Engineer: What surface of the target does this binder cover?

Analyst: The target is a head-to-tail stopper from an unclassified Caudoviricetes phage. The 69-residue helical minibinder covers a largely hydrophobic patch spanning a helix and neighboring strands, with charged residues around its rim. All structures and binding outcomes here are computed predictions, not measurements.

Engineer: Here is the target sequence: MSEYTSAIDLAARLIIKKGREAIFQHFVPGTKPDPDKPWETTPRPPVEQTLKMVFLDYEQKDIDGSKIKSGDKQVLMFAKGVLNDPVANADKIKELPKHGGATWAIVKSEPLKPGDETVMYTLQVRR

And the starting binder, our current lead: HESEAERARKERRIRVLVRIAERLFENARLSDREDIRQVGKEVLELARAISPDYYEREYGDQARRLLAQ

Predicted starting complex, target first:
């Protein structure tokens, strides 16, 4: 049970005004439909959620070419309604077609946990 | 009559909001986004409104430092 729900809702409403909808794509392991060929997997489509996200640039002084590369962005995503924690180097953010449809790899996920529950994520994304 | 559980809930809500504001001030600094910084200020105002006395006692110095950035 989330003790933080009303506080998250208030903060989320303020932040969401600065953002737009985008798709969080959570990738899952493939299936193995042939027991005689356990090395073969059939890919599964990602679990997709359309969520409000805030896209922010990085300041040029913070771009070091190693940890933060030119073109990287921060994505703020509140945890309310998120079905799966974002997994760095696996999951992706996809912009809606009306916003260009670009796909971004999540290279880092920084959850904010004031207690035992995550209330928001700061994602570093790269394309 | 405010129970111990109700007081603890208020205190946790304030902690959550201050932690969110902290993160927003960092995000705003990294991106030079004053509009995100302003949201951080509004989140601190929400935290204070829950219990001004507790907020000032536990987070007052921290909040002033964040606001001074």
């Amino acid at each position: 049970m989330s003790e933080y729900t009303s506080a998250i809702d208030l903060a989320a409403r303020l932040i969401i005004k600065k953002g737009r909808e985008a798709i969080f794509q959570h990738f899952v392991p493939g299936t193995k439909p042939d027991p005689d060929k356990p090395w073969e997997t059939t890919p599964r489509p990602p679990v997709e959620q359309t969520l409000k996200m805030v896209f922010l640039d990085y300041e040029q002084k913070d771009i070091d070419g190693s940890k933060i590369k030119s073109g990287d962005k921060q994505v703020l995503m509140f945890a309310k309604g998120v079905l799966n924690d974002p997994v760095a180097n696996a999951d992706k953010i996809k912009e809606l077609p009306k916003h260009g449809g670009a796909t971004w790899a999540i290279v880092k996920s920084e959850p904010l946990k004031p207690g035992d529950e995550t209330v928001m994520y700061t994602l570093q994304v790269r394309r | 009559h405010e129970s111990e559980a109700e007081r603890a809930r208020k205190e946790r809500r304030i902690r959550v909001l201050v932690r969110i504001a902290e993160r927003l001030f960092e995000n705003a600094r990294l991106s030079d986004r004053e509009d995100i910084r302003q949201v951080g200020k509004e989140v601190l105002e929400l935290a204070r409104a829950i219990s001004p006395d507790y907020y000032e006692r536990e987070y007052g110095d921290q909040a002033r430092r964040l606001l001074a950035q």

How does the binder replacement D35E alter the interaction?

Analyst: The predicted interaction is greatly diminished. D35, in the binder's second helix, rests against target K18. Glutamate keeps the charge and adds length, but this design has no reliable modelled placement, so contacts cannot explain the loss.

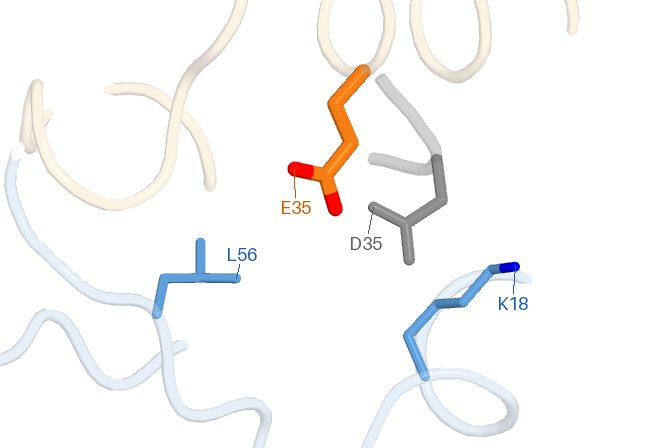
D35E laid onto the earlier pose near target K18 and L56, with the old side chain gray, the new one orange and target residues blue. These views use one predicted model apiece and draw its polar contacts as dashes; the text follows the consensus of the predictions, so the two can differ.

Engineer: Where does D32G rank against the current lead?

Analyst: Far above it in predicted binding, so it becomes the current lead. D32, in the binder's loop, makes a backbone hydrogen bond to target E59 but also puts two negative charges close together. Glycine only grazes E59, and relief from that repulsion probably outweighs the lost bond.

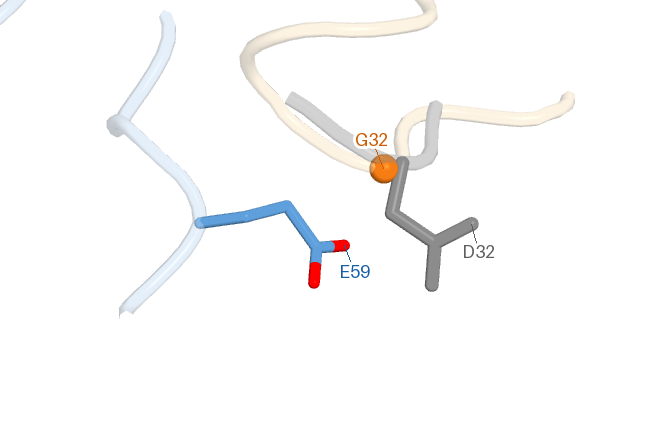
D32G beside target E59.

Engineer: Does R23Q make a stronger or weaker binder?

Analyst: Neither; predicted binding is about equal, and R23 stays. From the first helix, the arginine hydrogen-bonds to the target's T122 and E110 backbone and lies against its L112 and M120. Glutamine hardly reaches these strands, so the contacts leave the tie unexplained.

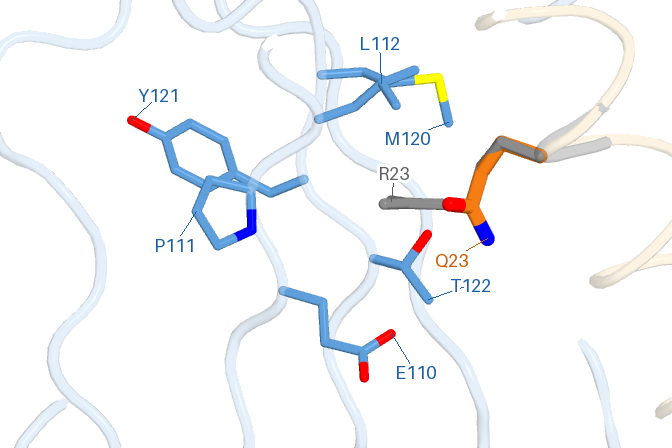
R23Q near target E110, L112, M120 and T122.

Engineer: How would L30A change the interaction?

Analyst: It is expected to weaken it sharply. L30, near the end of the first helix, nestles against target Y58, D62 and Q74. Alanine keeps only the backbone hydrogen bond with target E59, and binder N27 loses a backbone hydrogen bond to target Q74. Leucine's bulk appears to matter.

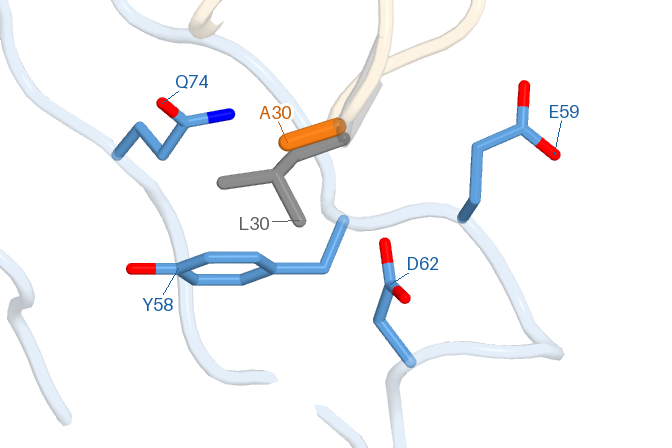
L30A among target Y58, E59, D62 and Q74.

Engineer: How does R23S fare?

Analyst: Far worse in the predictions. Serine gives up arginine's hydrogen bonds and merely brushes target M120 and T122. Binder N27 also loses its hydrogen bonds to target Q74, which may be what separates serine from the tolerated glutamine.

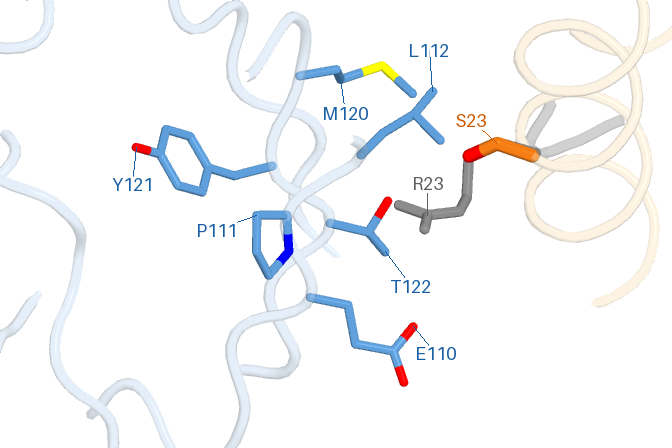
R23S near target E110, L112, M120 and T122.

Engineer: What does L30H do to the interaction?

Analyst: The modelled interaction is diminished. Histidine retains the backbone bond to target E59 and adds a hydrogen bond to target D62, but loses leucine's contact with target Y58 and Q74. The polar bond apparently cannot make up for that packing.

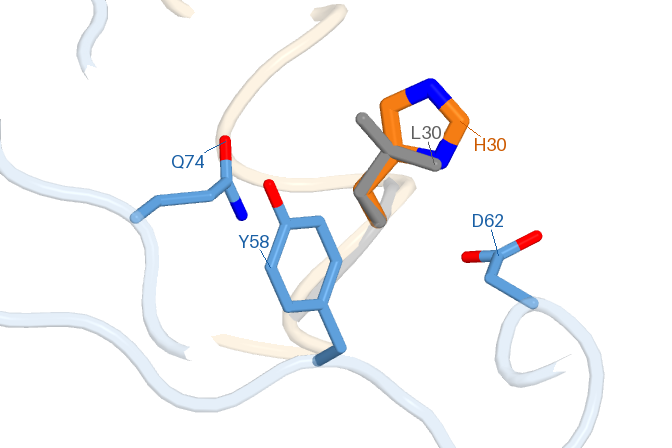
L30H among target Y58, D62 and Q74.

Engineer: How should R23W+I36Y be ranked?

Analyst: Far below the current lead in predicted binding. These replacements put large rings at binder position 23, facing the target's strands, and 36, where isoleucine meets target K18 and L56. Crowding is plausible, but no dependable pose emerges, and neither replacement can be blamed alone.

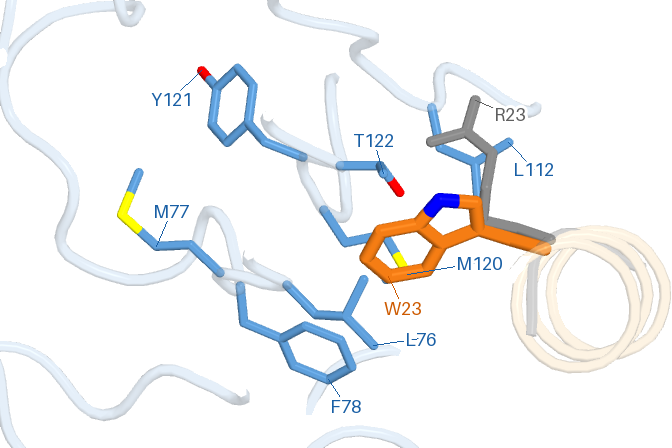
R23W laid onto the earlier pose near target L76, F78, L112 and M120.

Engineer: With G32 now in place, is a D35E design stronger or weaker?

Analyst: Much weaker, as predicted. Aspartate sits against target K18, whereas glutamate finds no stable partner. Binder R19 and L30 also lose contact with target L112 and Y58, respectively. Side-chain length seems to matter here, since the charge is unchanged.

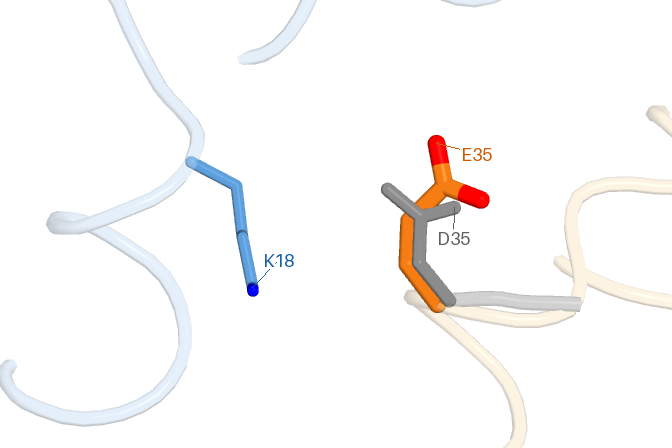
D35E beside target K18.

Engineer: What would L24W do to binding?

Analyst: It is predicted to weaken it. L24, in the first helix, touches target I15, and tryptophan additionally reaches target L76 and M120. However, hydrogen bonds from binder R15 to the target P114 backbone and from binder N27 to target Q74 disappear. The ring may unsettle the surrounding fit.

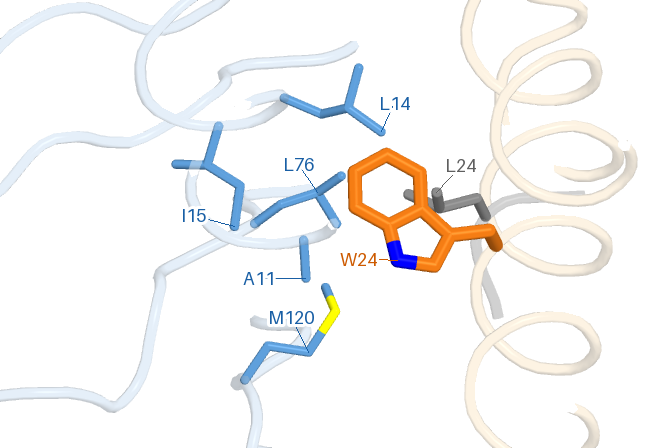
L24W near target I15, L76 and M120.

Engineer: How does R23N compare with the current lead?

Analyst: It fares far worse in computed binding. Asparagine still touches target L112 and bonds to target T122, but misses the target E110 backbone. Binder N27 loses hydrogen bonds involving target Q74 and T122, so, as with serine, the damage may spread through that neighbor.

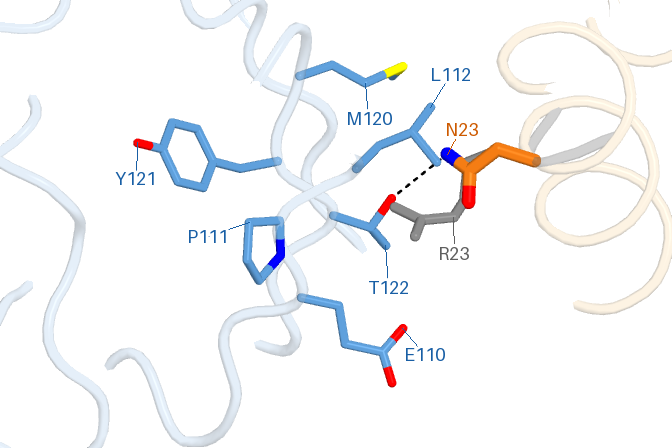
R23N near target E110, L112 and T122.

Engineer: How does R33H affect the interaction?

Analyst: The predicted interaction is greatly reduced. Both side chains lean on target L56 from the binder's loop. Binder R15 loses its hydrogen bond to the target P114 backbone, but the local contacts do not explain so large a drop.

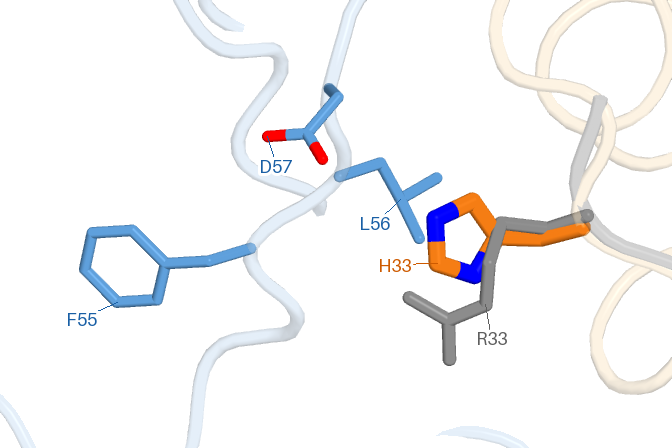
R33H near target F55, L56 and D57.

Engineer: Where does S31A rank?

Analyst: Above the current lead in the predictions, and it is carried forward. At the end of the first helix, serine only skims target L56 and its surroundings, while alanine settles against that leucine. A helix-favoring, nonpolar side chain probably suits the spot. Binder K10 and I50 also gain contact with target Y4.

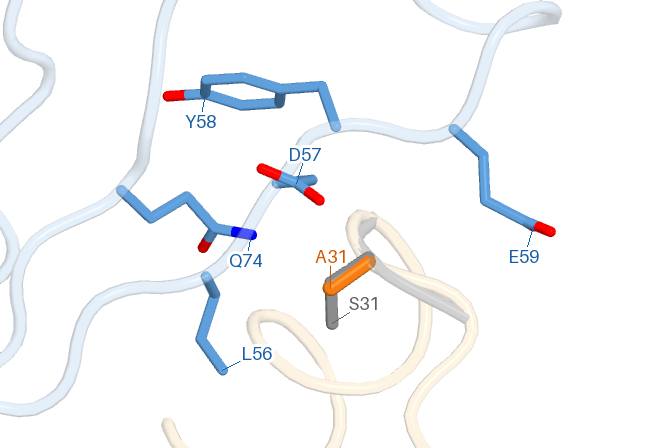
S31A near target L56, E59 and Q74.

Engineer: Is the G32D design a stronger binder or a weaker one?

Analyst: A far weaker one, by prediction. Where glycine scarcely meets target E59, aspartate presses a like charge against it. Even a salt bridge gained between binder R12 and target E3 does not compensate, which supports the repulsion explanation.

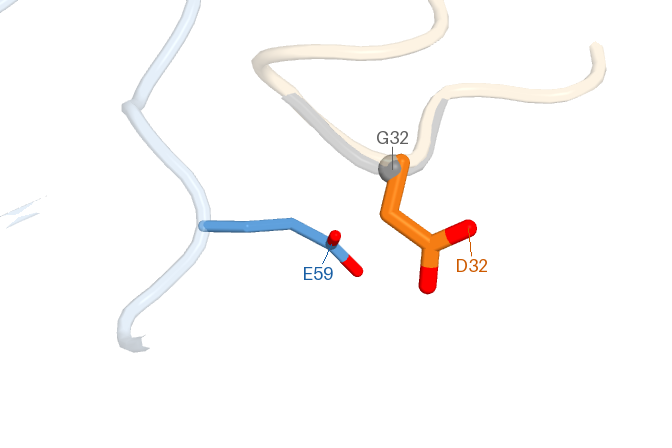
G32D beside target E59.

Engineer: How would R13E change the interaction?

Analyst: It likely wouldn't change predicted binding, so it is not kept. R13, in the first helix, lies against target Y4, T5 and I8, while glutamate just brushes target T5 and S6. Those arginine contacts seem dispensable.

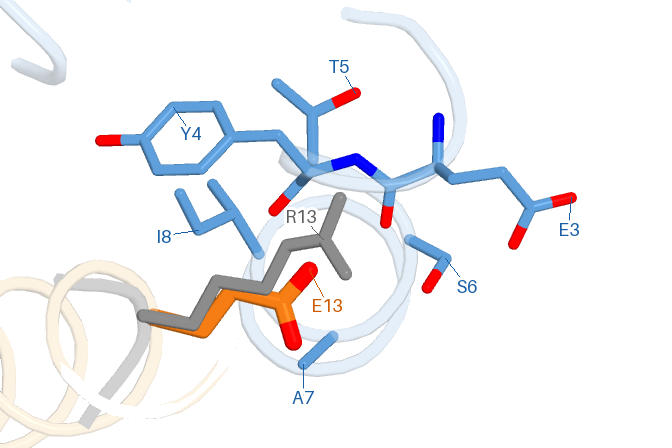
R13E near target Y4, T5, S6 and I8.

Engineer: How does N27M+A31S fare?

Analyst: Worse in modelled binding. Methionine spreads over target L56, Q74, L76 and T122 but cannot make asparagine's side-chain hydrogen bonds to Q74 and T122. Serine gives up alanine's snug contact with target L56. That reversal could itself account for the decline, so methionine's share is uncertain.

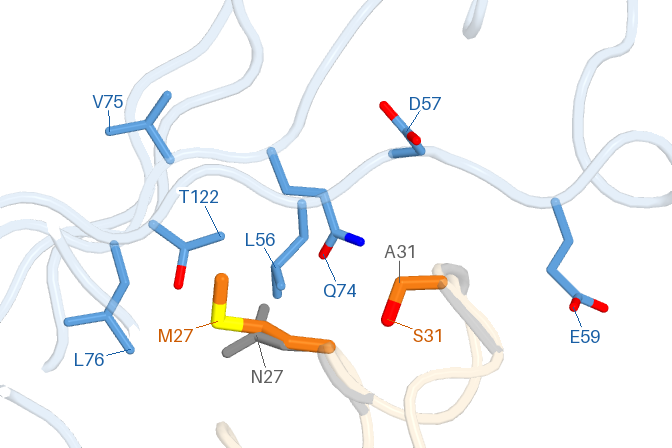
N27M+A31S near target L56, Q74, L76 and T122.

Engineer: How does R13E+R19A alter the interaction?

Analyst: The predicted interaction is enhanced, and this design becomes the current lead. Binder E13 keeps only target I8 among arginine's partners, while A19 touches target L112 and P114, as R19 does. Since R13E alone is about neutral, the gain points to R19A, alone or in combination. Alanine may fit there more easily, though the contacts show no clear cause.

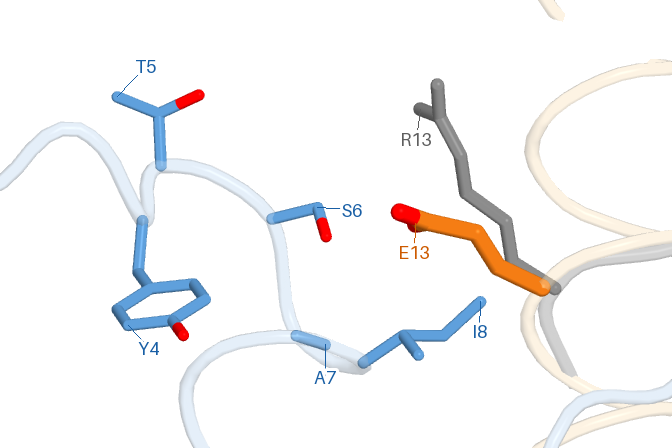
R13E near target Y4, T5 and I8.

Engineer: How does R23F+G32K rank?

Analyst: Far below the current lead in computed binding. Phenylalanine covers target L76, L112, M120 and T122 but loses arginine's hydrogen bonds, and binder N27 again loses bonds to target Q74 and T122. Lysine reaches target E59, which glycine only grazes, without forming a salt bridge. The two effects cannot be separated.

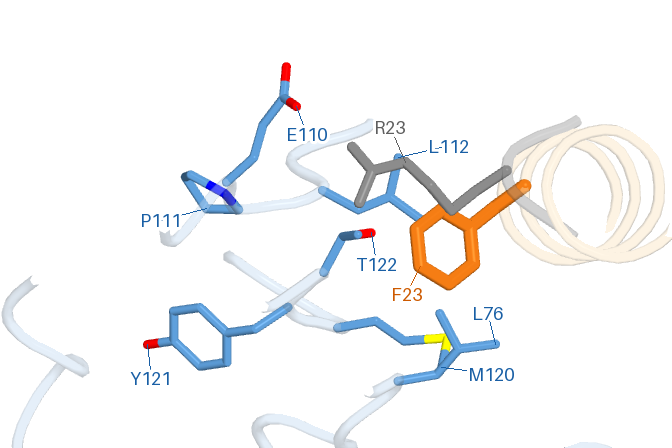
R23F near target L76, L112, M120 and T122.

Engineer: Does I36V give a stronger or weaker binder?

Analyst: Neither; it is expected to bind about equally, and I36 stays. From the second helix, isoleucine contacts target K18 and L56, while the shorter valine hardly reaches L56. That extra packing seems to contribute little.

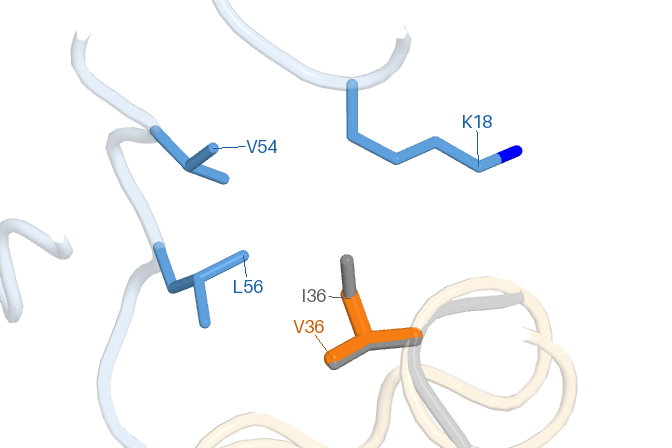
I36V near target K18, V54 and L56.

Engineer: What would V16S do?

Analyst: It would likely leave predicted binding unchanged, so V16 stays. Valine, in the first helix, touches target I8, P114 and V119, and serine keeps only I8. The position appears to tolerate a small polar side chain.

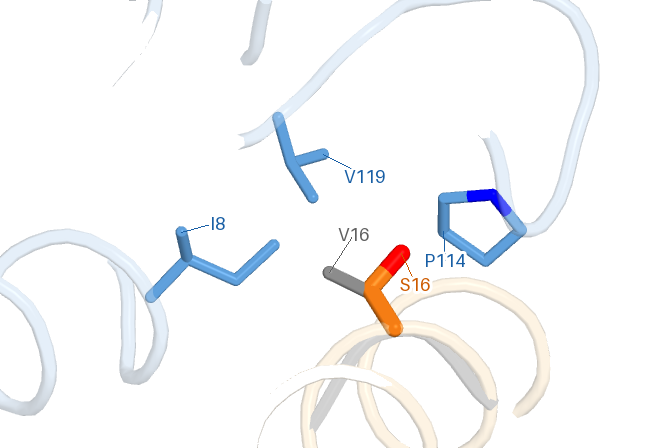
V16S near target I8, P114 and V119.

Engineer: Which design is best overall?

Analyst: The one carrying R13E+R19A+S31A+D32G, which has a confidently modelled interface and ranks far above the start in predicted binding. Its sequence is: HESEAERARKEREIRVLVAIAERLFENARLAGREDIRQVGKEVLELARAISPDYYEREYGDQARRLLAQ

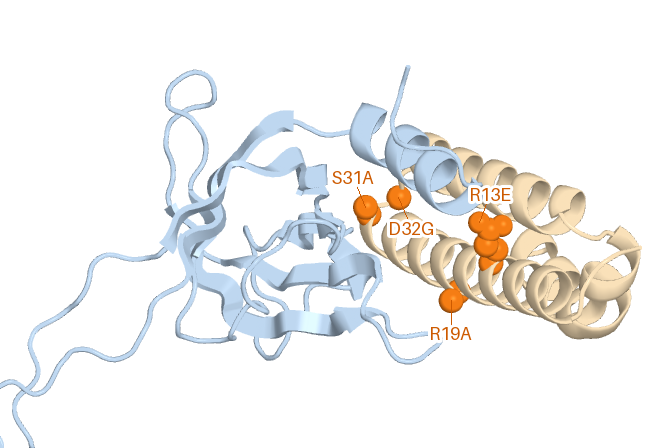
The whole final complex, with the target pale blue, the binder pale orange and side chains that differ from the start as orange spheres.

Engineer: So what does this target want from a binder?

Analyst: The predictions favor an interface carried by the later part of the first helix and the residues just beyond it. Binder L30 supplies hydrophobic bulk against target Y58, D62 and Q74, binder L24 meets target I15, and a small nonpolar A31 fits against target L56. Binder R23 and N27 provide hydrogen bonds to the target's strands. Glutamine can stand in at 23, but the shorter serine and asparagine cannot.

They also favor glycine at binder position 32 beside target E59, arginine over histidine at 33, and aspartate at 35, which forms a salt bridge with target K18 in the final model. Alanine suits position 19, at least alongside E13, while positions 13, 16 and 36 allow some variation. For predicted binding, avoid a negative charge at 32, a longer acid at 35, tryptophan at 24, and alanine or histidine at 30.